Editing a minibinder against a Clostridium BlaI/MecI/CopY family transcriptional regulator

Target sequence: MMDLKKLPQTELEVMNLIWSNEETLSTNQVAEIITLQKGWKAGTTATLLKRLIKKDFLSAEKRGKQFYYFPKVEEKEYKSLETKEFLKNIHGNSLTSLVSMLHDTKDILSDEDLEKLDRMIKNR

Starting binder: MDINDRADALDRADDDGDTTTITTLLDAFATDFLSDDQARELRREAADDDTEGALMMAYFFFNQLG

Co-folded model of the target and the binder:
Amino acid sequence: MMDLKKLPQTELEVMNLIWSNEETLSTNQVAEIITLQKGWKAGTTATLLKRLIKKDFLSAEKRGKQFYYFPKVEEKEYKSLETKEFLKNIHGNSLTSLVSMLHDTKDILSDEDLEKLDRMIKNR
Amino acid sequence: MDINDRADALDRADDDGDTTTITTLLDAFATDFLSDDQARELRREAADDDTEGALMMAYFFFNQLG
């Protein structure tokens, strides 16, 4: 079942941690980092990891008395999916609508970012 | 230690595929070592017929306590 949907924010935070780390993380390592950052209860992390496994975002491997987690969905793949759905559902597949909104909305893009975006679009 | 002996027994039961022993050990572990909230969480996982998920949570708690 590969009908990928937006993850709840808590699950996305776990995925961001796993995607950002070069080394494979155990349950305890994930929990330690997220507990320091978010103050979550220890059991919450294990529950979130199990949910991500059921959604096919992660696989788990038991090594001794610990489990280690491997992404099955790459960060680029997930971001691409969310971006496509946002463009479709909110902007009607209109790049002009998206770019205009980014330009017109206060505090989204700096002038430097707008120049970069213009260059990227023109060079395509 | 008693908690380490419990973890070893759980690991052996898992290696043997002995689901009944795993369930018994998980319930005893929850009663003896976990807070009420943690025990409720672990028992919920075990009740969902998801022995792997319950093992993930039990080893997580064991390593936090040890």

Every structure and every effect on binding described here came from computation, and none was measured in an experiment.

1. The first variant carried Glu45Lys, a charge reversal in the binder's third helix. The starting design could not be placed reliably on the target, so Glu45 had no known partners. One would expect this variant to bind more weakly than the start. It could not be placed reliably either, which left no contacts to explain the result, and the edit was dropped.

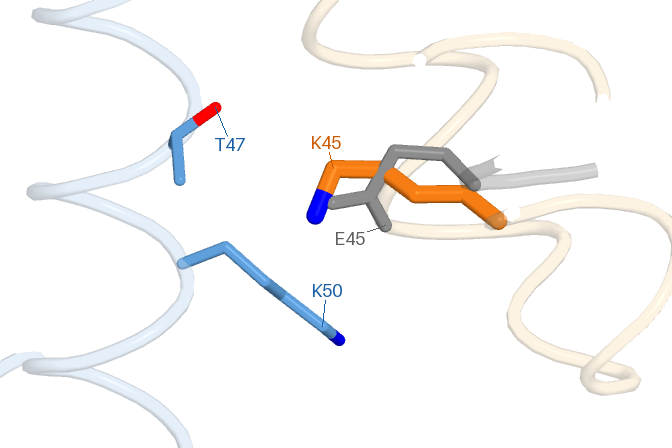
Glu45Lys is shown with target Thr47 and Lys50, with the old side chain in gray, the new one in orange and the target's residues in blue. Here and below, any dashes link polar atoms that lie close in one sampled model; a bond that most other predictions lack is treated as absent in the text.

2. Met57Leu and Phe60Tyr were made together in the binder's fourth helix, again with no dependable contacts for the old residues. Set against the starting design, the variant had superior predicted binding and became the best design so far. It settled into a defined pose, with Leu57 against target Ala42 and Gly43, and Tyr60 against target Asn28, Ala31 and Ala42. Small residues like alanine and glycine probably left room for larger side chains to lie close to the target's helices, though this variant could not separate the two edits.

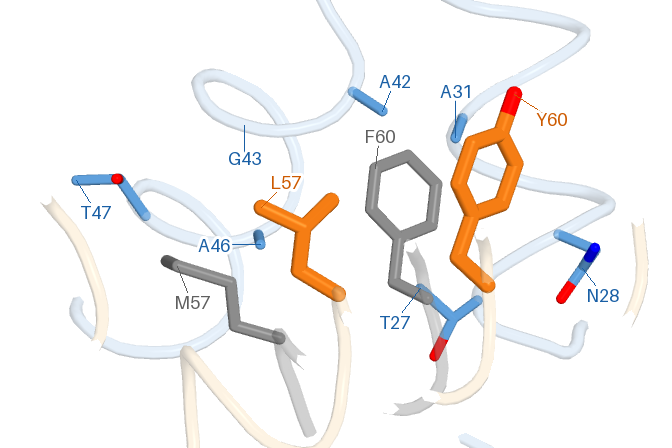
Met57Leu and Phe60Tyr are shown with target residues including Asn28, Ala31, Ala42 and Gly43.

3. Glu45Ile replaced a binder glutamate that now formed a hydrogen bond to target Thr47 and a salt bridge with target Lys50. What followed for predicted binding was no net effect, so Glu45 stayed. The isoleucine rested on target Gly43, while target Lys50 lost its salbridge to binder Asp48 and gained a contact with binder Asp50. New packing may have roughly paid for the lost polar interactions.

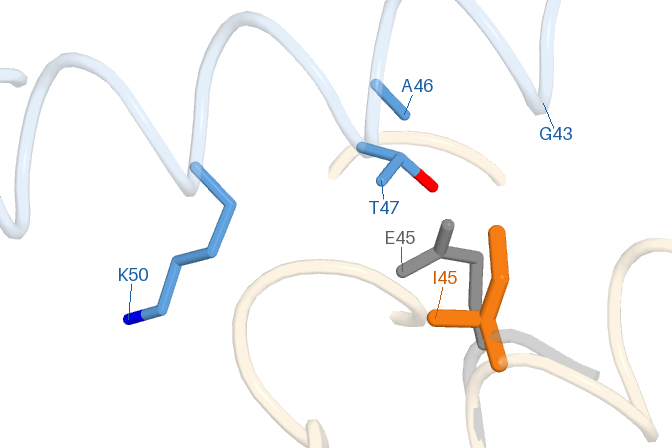
Glu45Ile is shown with target Gly43, Ala46, Thr47 and Lys50.

4. Asn63Phe, near the end of the binder's fourth helix, removed an amide that hydrogen-bonded to the backbone of target Lys65. The edit made modelled binding weaker and was not kept. The variant no longer had a trustworthy pose. A phenyl ring cannot make that hydrogen bond, and its bulk may have been hard to fit beside the target's loop.

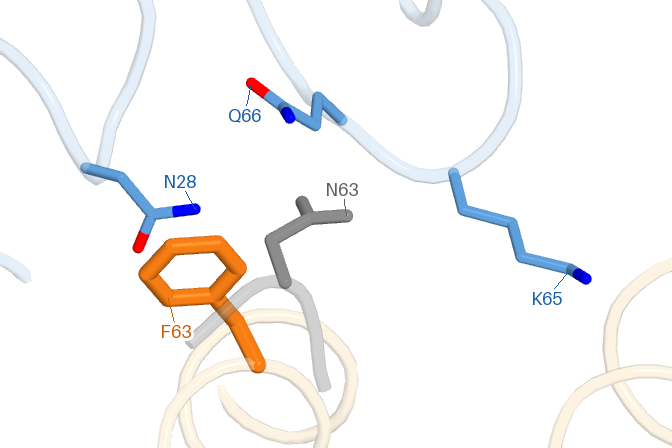
Asn63Phe is shown with target Asn28, Lys65 and Gln66.

5. Glu41Gln and Leu57Tyr came as a pair. Binder Glu41, in the third helix, had touched target Lys41 and hydrogen-bonded to the backbone of target Gly43, while binder Leu57 lay on target Ala42 and Gly43. The pair seemed to diminish predicted affinity and was discarded. No reliable placement remained. Losing a negative charge near a lysine could have hurt, as could crowding a ring into the leucine's space, but neither edit was tried alone.

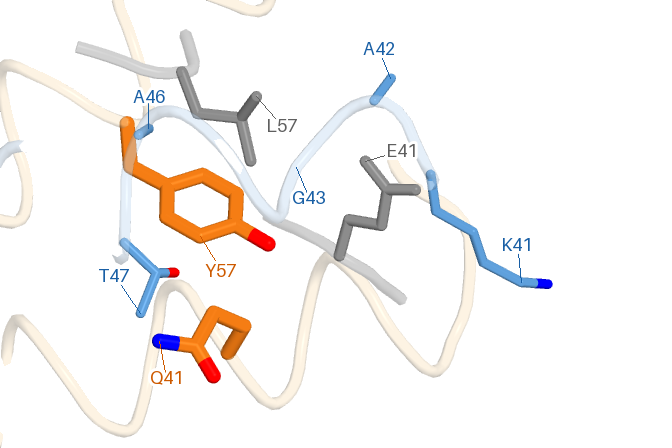
Glu41Gln and Leu57Tyr are shown with target Lys41, Ala42, Gly43, Ala46 and Thr47.

6. Phe62Tyr added a hydroxyl to a ring in the binder's fourth helix that leaned on target Lys65. One would expect this variant to bind more tightly than the best design so far, and it was carried forward. Tyr62 leaned on the same lysine, so the contacts did not explain the gain. Perhaps a more polar ring was better suited to the surroundings of a charged loop residue.

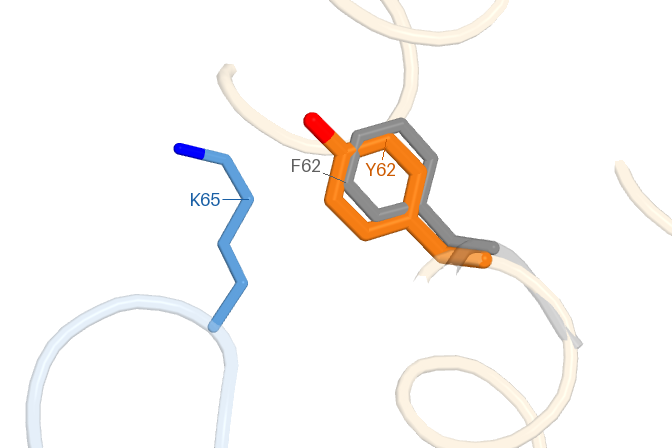
Phe62Tyr is shown with target Lys65.

7. Ala7Leu enlarged a residue in the binder's first helix that also touched target Lys65. Against the best design so far, its computed binding was inferior, and alanine stayed. Leu7 still met that lysine and binder Asn63 picked up target Gln66, but binder Glu41 lost its hydrogen bond to the backbone of target Gly43. Leucine's particular shape may have nudged the binder enough to disturb another part of the interface.

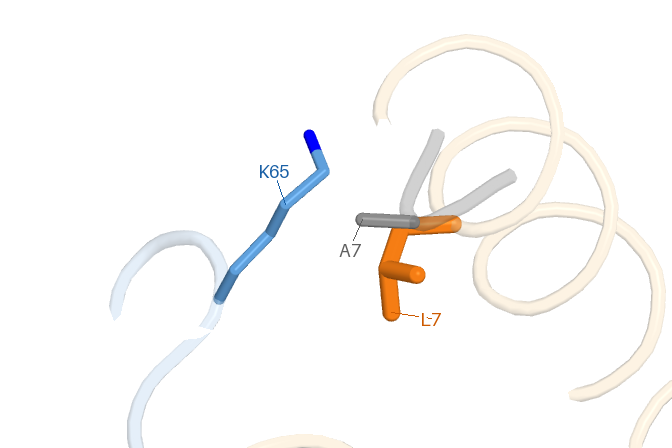
Ala7Leu is shown with target Lys65.

8. Tyr60Phe restored the binder's original residue while keeping Leu57. The tyrosine had covered target Asn28, Ala31 and Ala42, and its backbone had hydrogen-bonded to that asparagine. The predicted consequence was impaired binding, so Tyr60 was retained. Phe60 kept those neighbors and added target Thr27, but the hydrogen bond disappeared. Elsewhere the binder gained contacts with target Leu49, Lys50 and Phe67, while its Leu57 left target Ala42 and Gly43 and its Glu41 left target Lys41. The hydroxyl therefore appeared to matter, possibly through how it seated the helix, since the lost bond had come from the backbone.

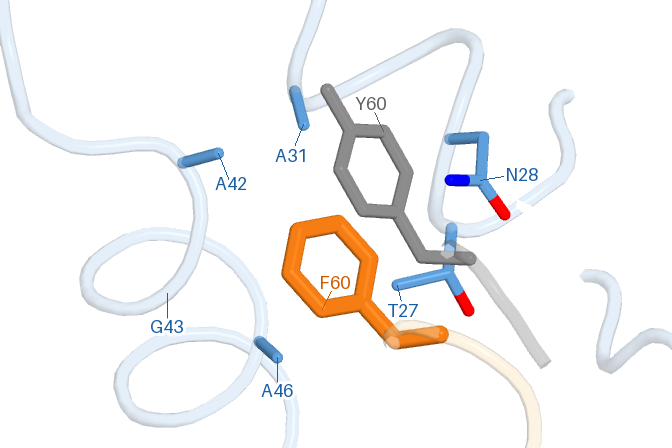
Tyr60Phe is shown with target residues including Thr27, Asn28, Ala31 and Ala42.

9. Glu52Ile changed a residue early in the binder's fourth helix that had only grazed target Ile53 and Ala60. It made predicted binding much stronger, and the variant became the best design so far. Ile52 nestled against target Lys50 and Phe67, and binder Met56 gained contacts with target Ala46 and Leu49. The likely reason was that a carboxylate fitted poorly beside this largely nonpolar patch, whereas isoleucine could cover both the aromatic ring and the lysine's hydrocarbon stem.

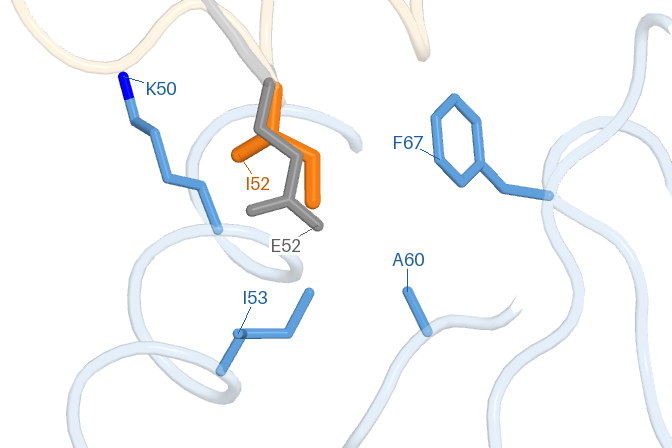
Glu52Ile is shown with target Lys50, Ile53, Ala60 and Phe67.

10. Glu45Ala trimmed away the binder side chain that hydrogen-bonded to target Thr47 and paired with target Lys50. This seemed to lower computed affinity, and the edit was dropped. Ala45 made no consistent contact with the target. Isoleucine had earlier given up the same polar interactions without a net cost, so the trouble was probably that alanine offered no packing in return.

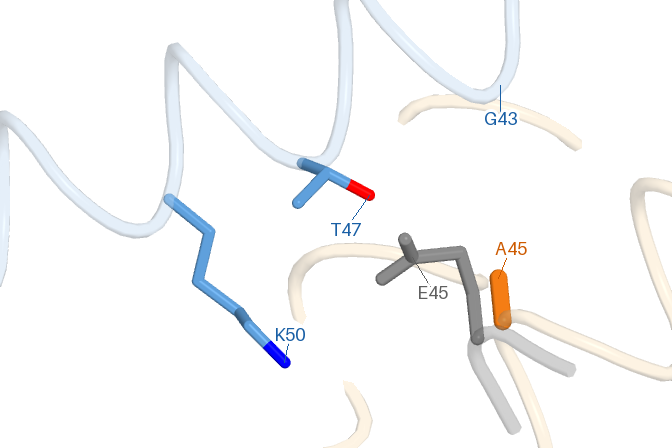
Glu45Ala is shown with target Gly43, Thr47 and Lys50.

11. Ala7Ile revisited the binder alanine beside target Lys65. One would expect this variant to bind about as tightly as the best design so far, and it was not adopted. Ile7 kept the lysine contact, binder Glu45 gained packing against target Thr47, and binder Leu57 reached target Ala46. Size alone thus seemed not to explain the leucine result. The different branching, or the presence of Ile52 in the binder by then, may have mattered.

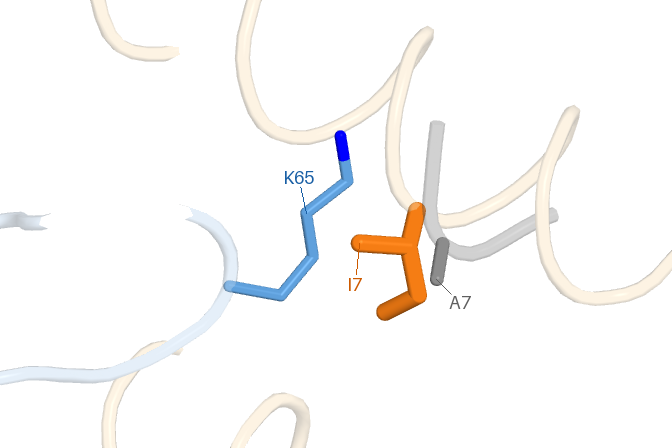
Ala7Ile is shown with target Lys65.

12. Gly53Met and Tyr60Ile were combined in the binder's fourth helix. Gly53 had been in faint contact with target Ala46 and Lys50, and Tyr60 had rested on target Asn28, Ala31 and Ala42. Compared with the best design so far, modelled binding was far inferior, and both edits were discarded. The variant had no credible pose. Methionine may have crowded a place where the helices ran close, or isoleucine may have failed to replace the ring's broad surface, but the two effects could not be separated.

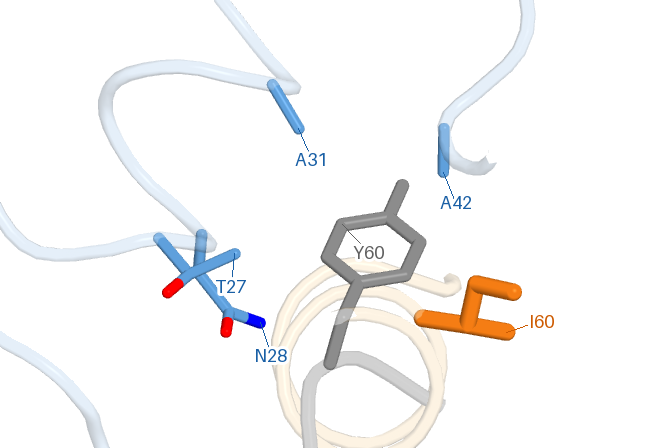
Tyr60Ile is shown with target Thr27, Asn28, Ala31 and Ala42, with the variant laid onto the earlier design's pose.

13. Asp50Asn and Gln64Lys together shifted the binder's charge in the positive direction. Its Asp50, in the loop before the fourth helix, had touched target Lys54, and its Gln64 had just brushed target Asn28. What followed was a large predicted impairment, and neither edit was kept. The binder could no longer be positioned with confidence. A poorer electrostatic match to this lysine-rich surface was a plausible cause, although neither edit could be singled out.

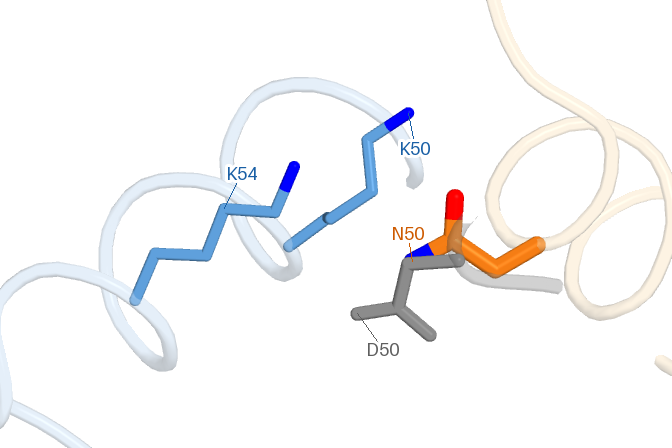
Asp50Asn is shown with target Lys50 and Lys54, with the variant superimposed on the earlier design's pose.

14. Tyr59Met replaced a ring in the binder's fourth helix that lay against target Lys62, Lys65 and Phe67. It made predicted binding essentially no different, and tyrosine stayed. Met59 held on to target Lys65 and Phe67 but not Lys62, and binder Ile52 lost target Phe67. Meanwhile binder Glu45, Met56 and Leu57 gained packing against target Thr47, Lys50 and Ala46, respectively. A flexible nonpolar chain, helped by these adjustments, apparently did much of the ring's job.

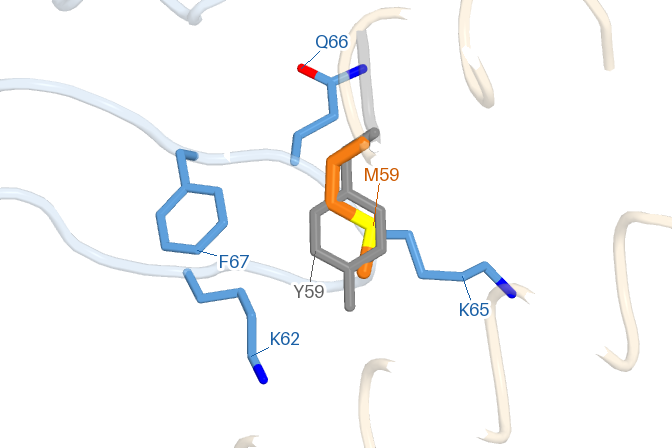
Tyr59Met is shown with target Lys62, Lys65, Gln66 and Phe67.

15. Tyr60Asn put a small amide in place of the binder ring spanning target Asn28, Ala31 and Ala42. It seemed to diminish modelled affinity and was dropped. Asn60 hydrogen-bonded to target Asn28 through both its backbone and its side chain, and binder Glu45 gained packing against target Thr47, but the ring's packing was gone. Taken with the phenylalanine result, this suggested that the site favored tyrosine's combination of a broad ring and a polar tip.

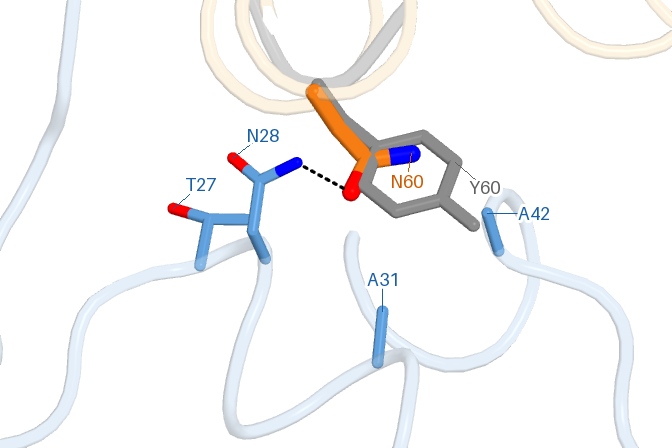
Tyr60Asn is shown with target Thr27, Asn28, Ala31 and Ala42.

16. Gly66Gln altered the binder's C-terminal residue, which had no lasting contact with the target. One would expect this variant to bind more tightly than the best design so far, and the edit was kept. Gln66 made no lasting contact either, and the only addition was packing between binder Glu45 and target Thr47, also seen in variants that did not improve. The contacts therefore did not explain the gain. Replacing a flexible glycine may have steadied the end of the fourth helix.

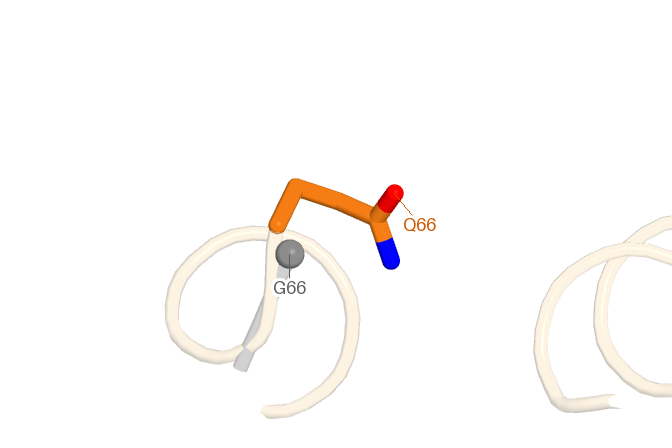
Gly66Gln is shown with no target residue near enough to be drawn.

17. Asn63Asp placed a negative charge where the binder's amide had hydrogen-bonded to the backbone of target Lys65. Set against the best design so far, its predicted binding was indistinguishable, so Asn63 stayed. Asp63 instead touched and hydrogen-bonded to target Asn28, which lost its bond to the backbone of binder Tyr60. Binder Asp11 gained contacts with target Lys62 and Lys65, as did binder Asp14 with target Lys62. The gains and losses probably cancelled.

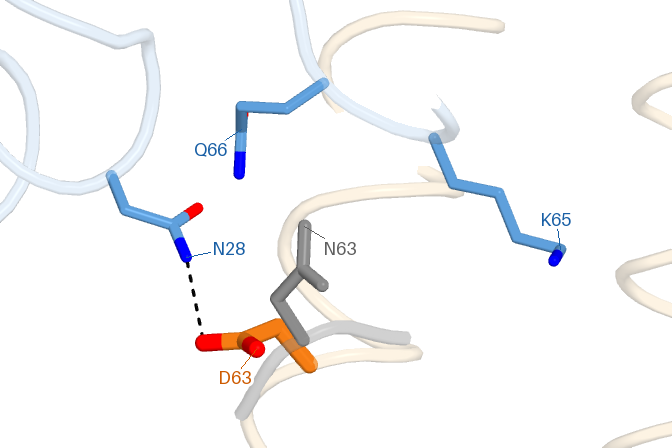
Asn63Asp is shown with target Asn28, Lys65 and Gln66.

The best design overall was variant 16, carrying Glu52Ile, Met57Leu, Phe60Tyr, Phe62Tyr and Gly66Gln. It had a confidently modelled interface and was predicted to bind far better than the start.

Final binder: MDINDRADALDRADDDGDTTTITTLLDAFATDFLSDDQARELRREAADDDTIGALMLAYYFYNQLQ

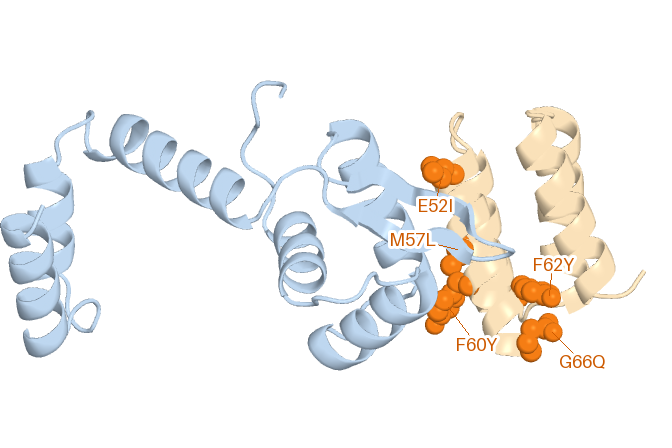
The whole final complex is shown with the target in pale blue, the binder in pale orange and the side chains that differ from the start as orange spheres.

Against this target, the predictions favored a binder helix with a nonpolar and aromatic face. Binder Ile52, Leu55, Met56 and Tyr59 gathered around target Phe67, with isoleucine in place of glutamate at 52 giving the largest gain and methionine tolerated at 59. Binder Leu57 lay over target Ala42 and Gly43. Tyrosine was preferred to phenylalanine or asparagine at binder position 60, and to phenylalanine at 62. Position 63 accepted a small hydrogen-bonding residue, either asparagine or aspartate, and glutamine was preferred to glycine at the C terminus.

Around that face, the favored design met the target's lysines with acidic side chains. Binder Asp8 paired with target Lys65, binder Asp11, Asp14 and Asp15 with target Lys62, and binder Glu45 and Asp48 with target Lys50, although isoleucine could stand in at 45. Binder Glu41 and Asp50 sat against target Lys41 and Lys54, respectively.

In the binder, the predictions disfavored lysine or alanine at 45, phenylalanine at 63 and leucine at 7. They also disfavored Glu41Gln with Leu57Tyr and, more strongly, Gly53Met with Tyr60Ile and Asp50Asn with Gln64Lys, though those warnings applied only to the pairs.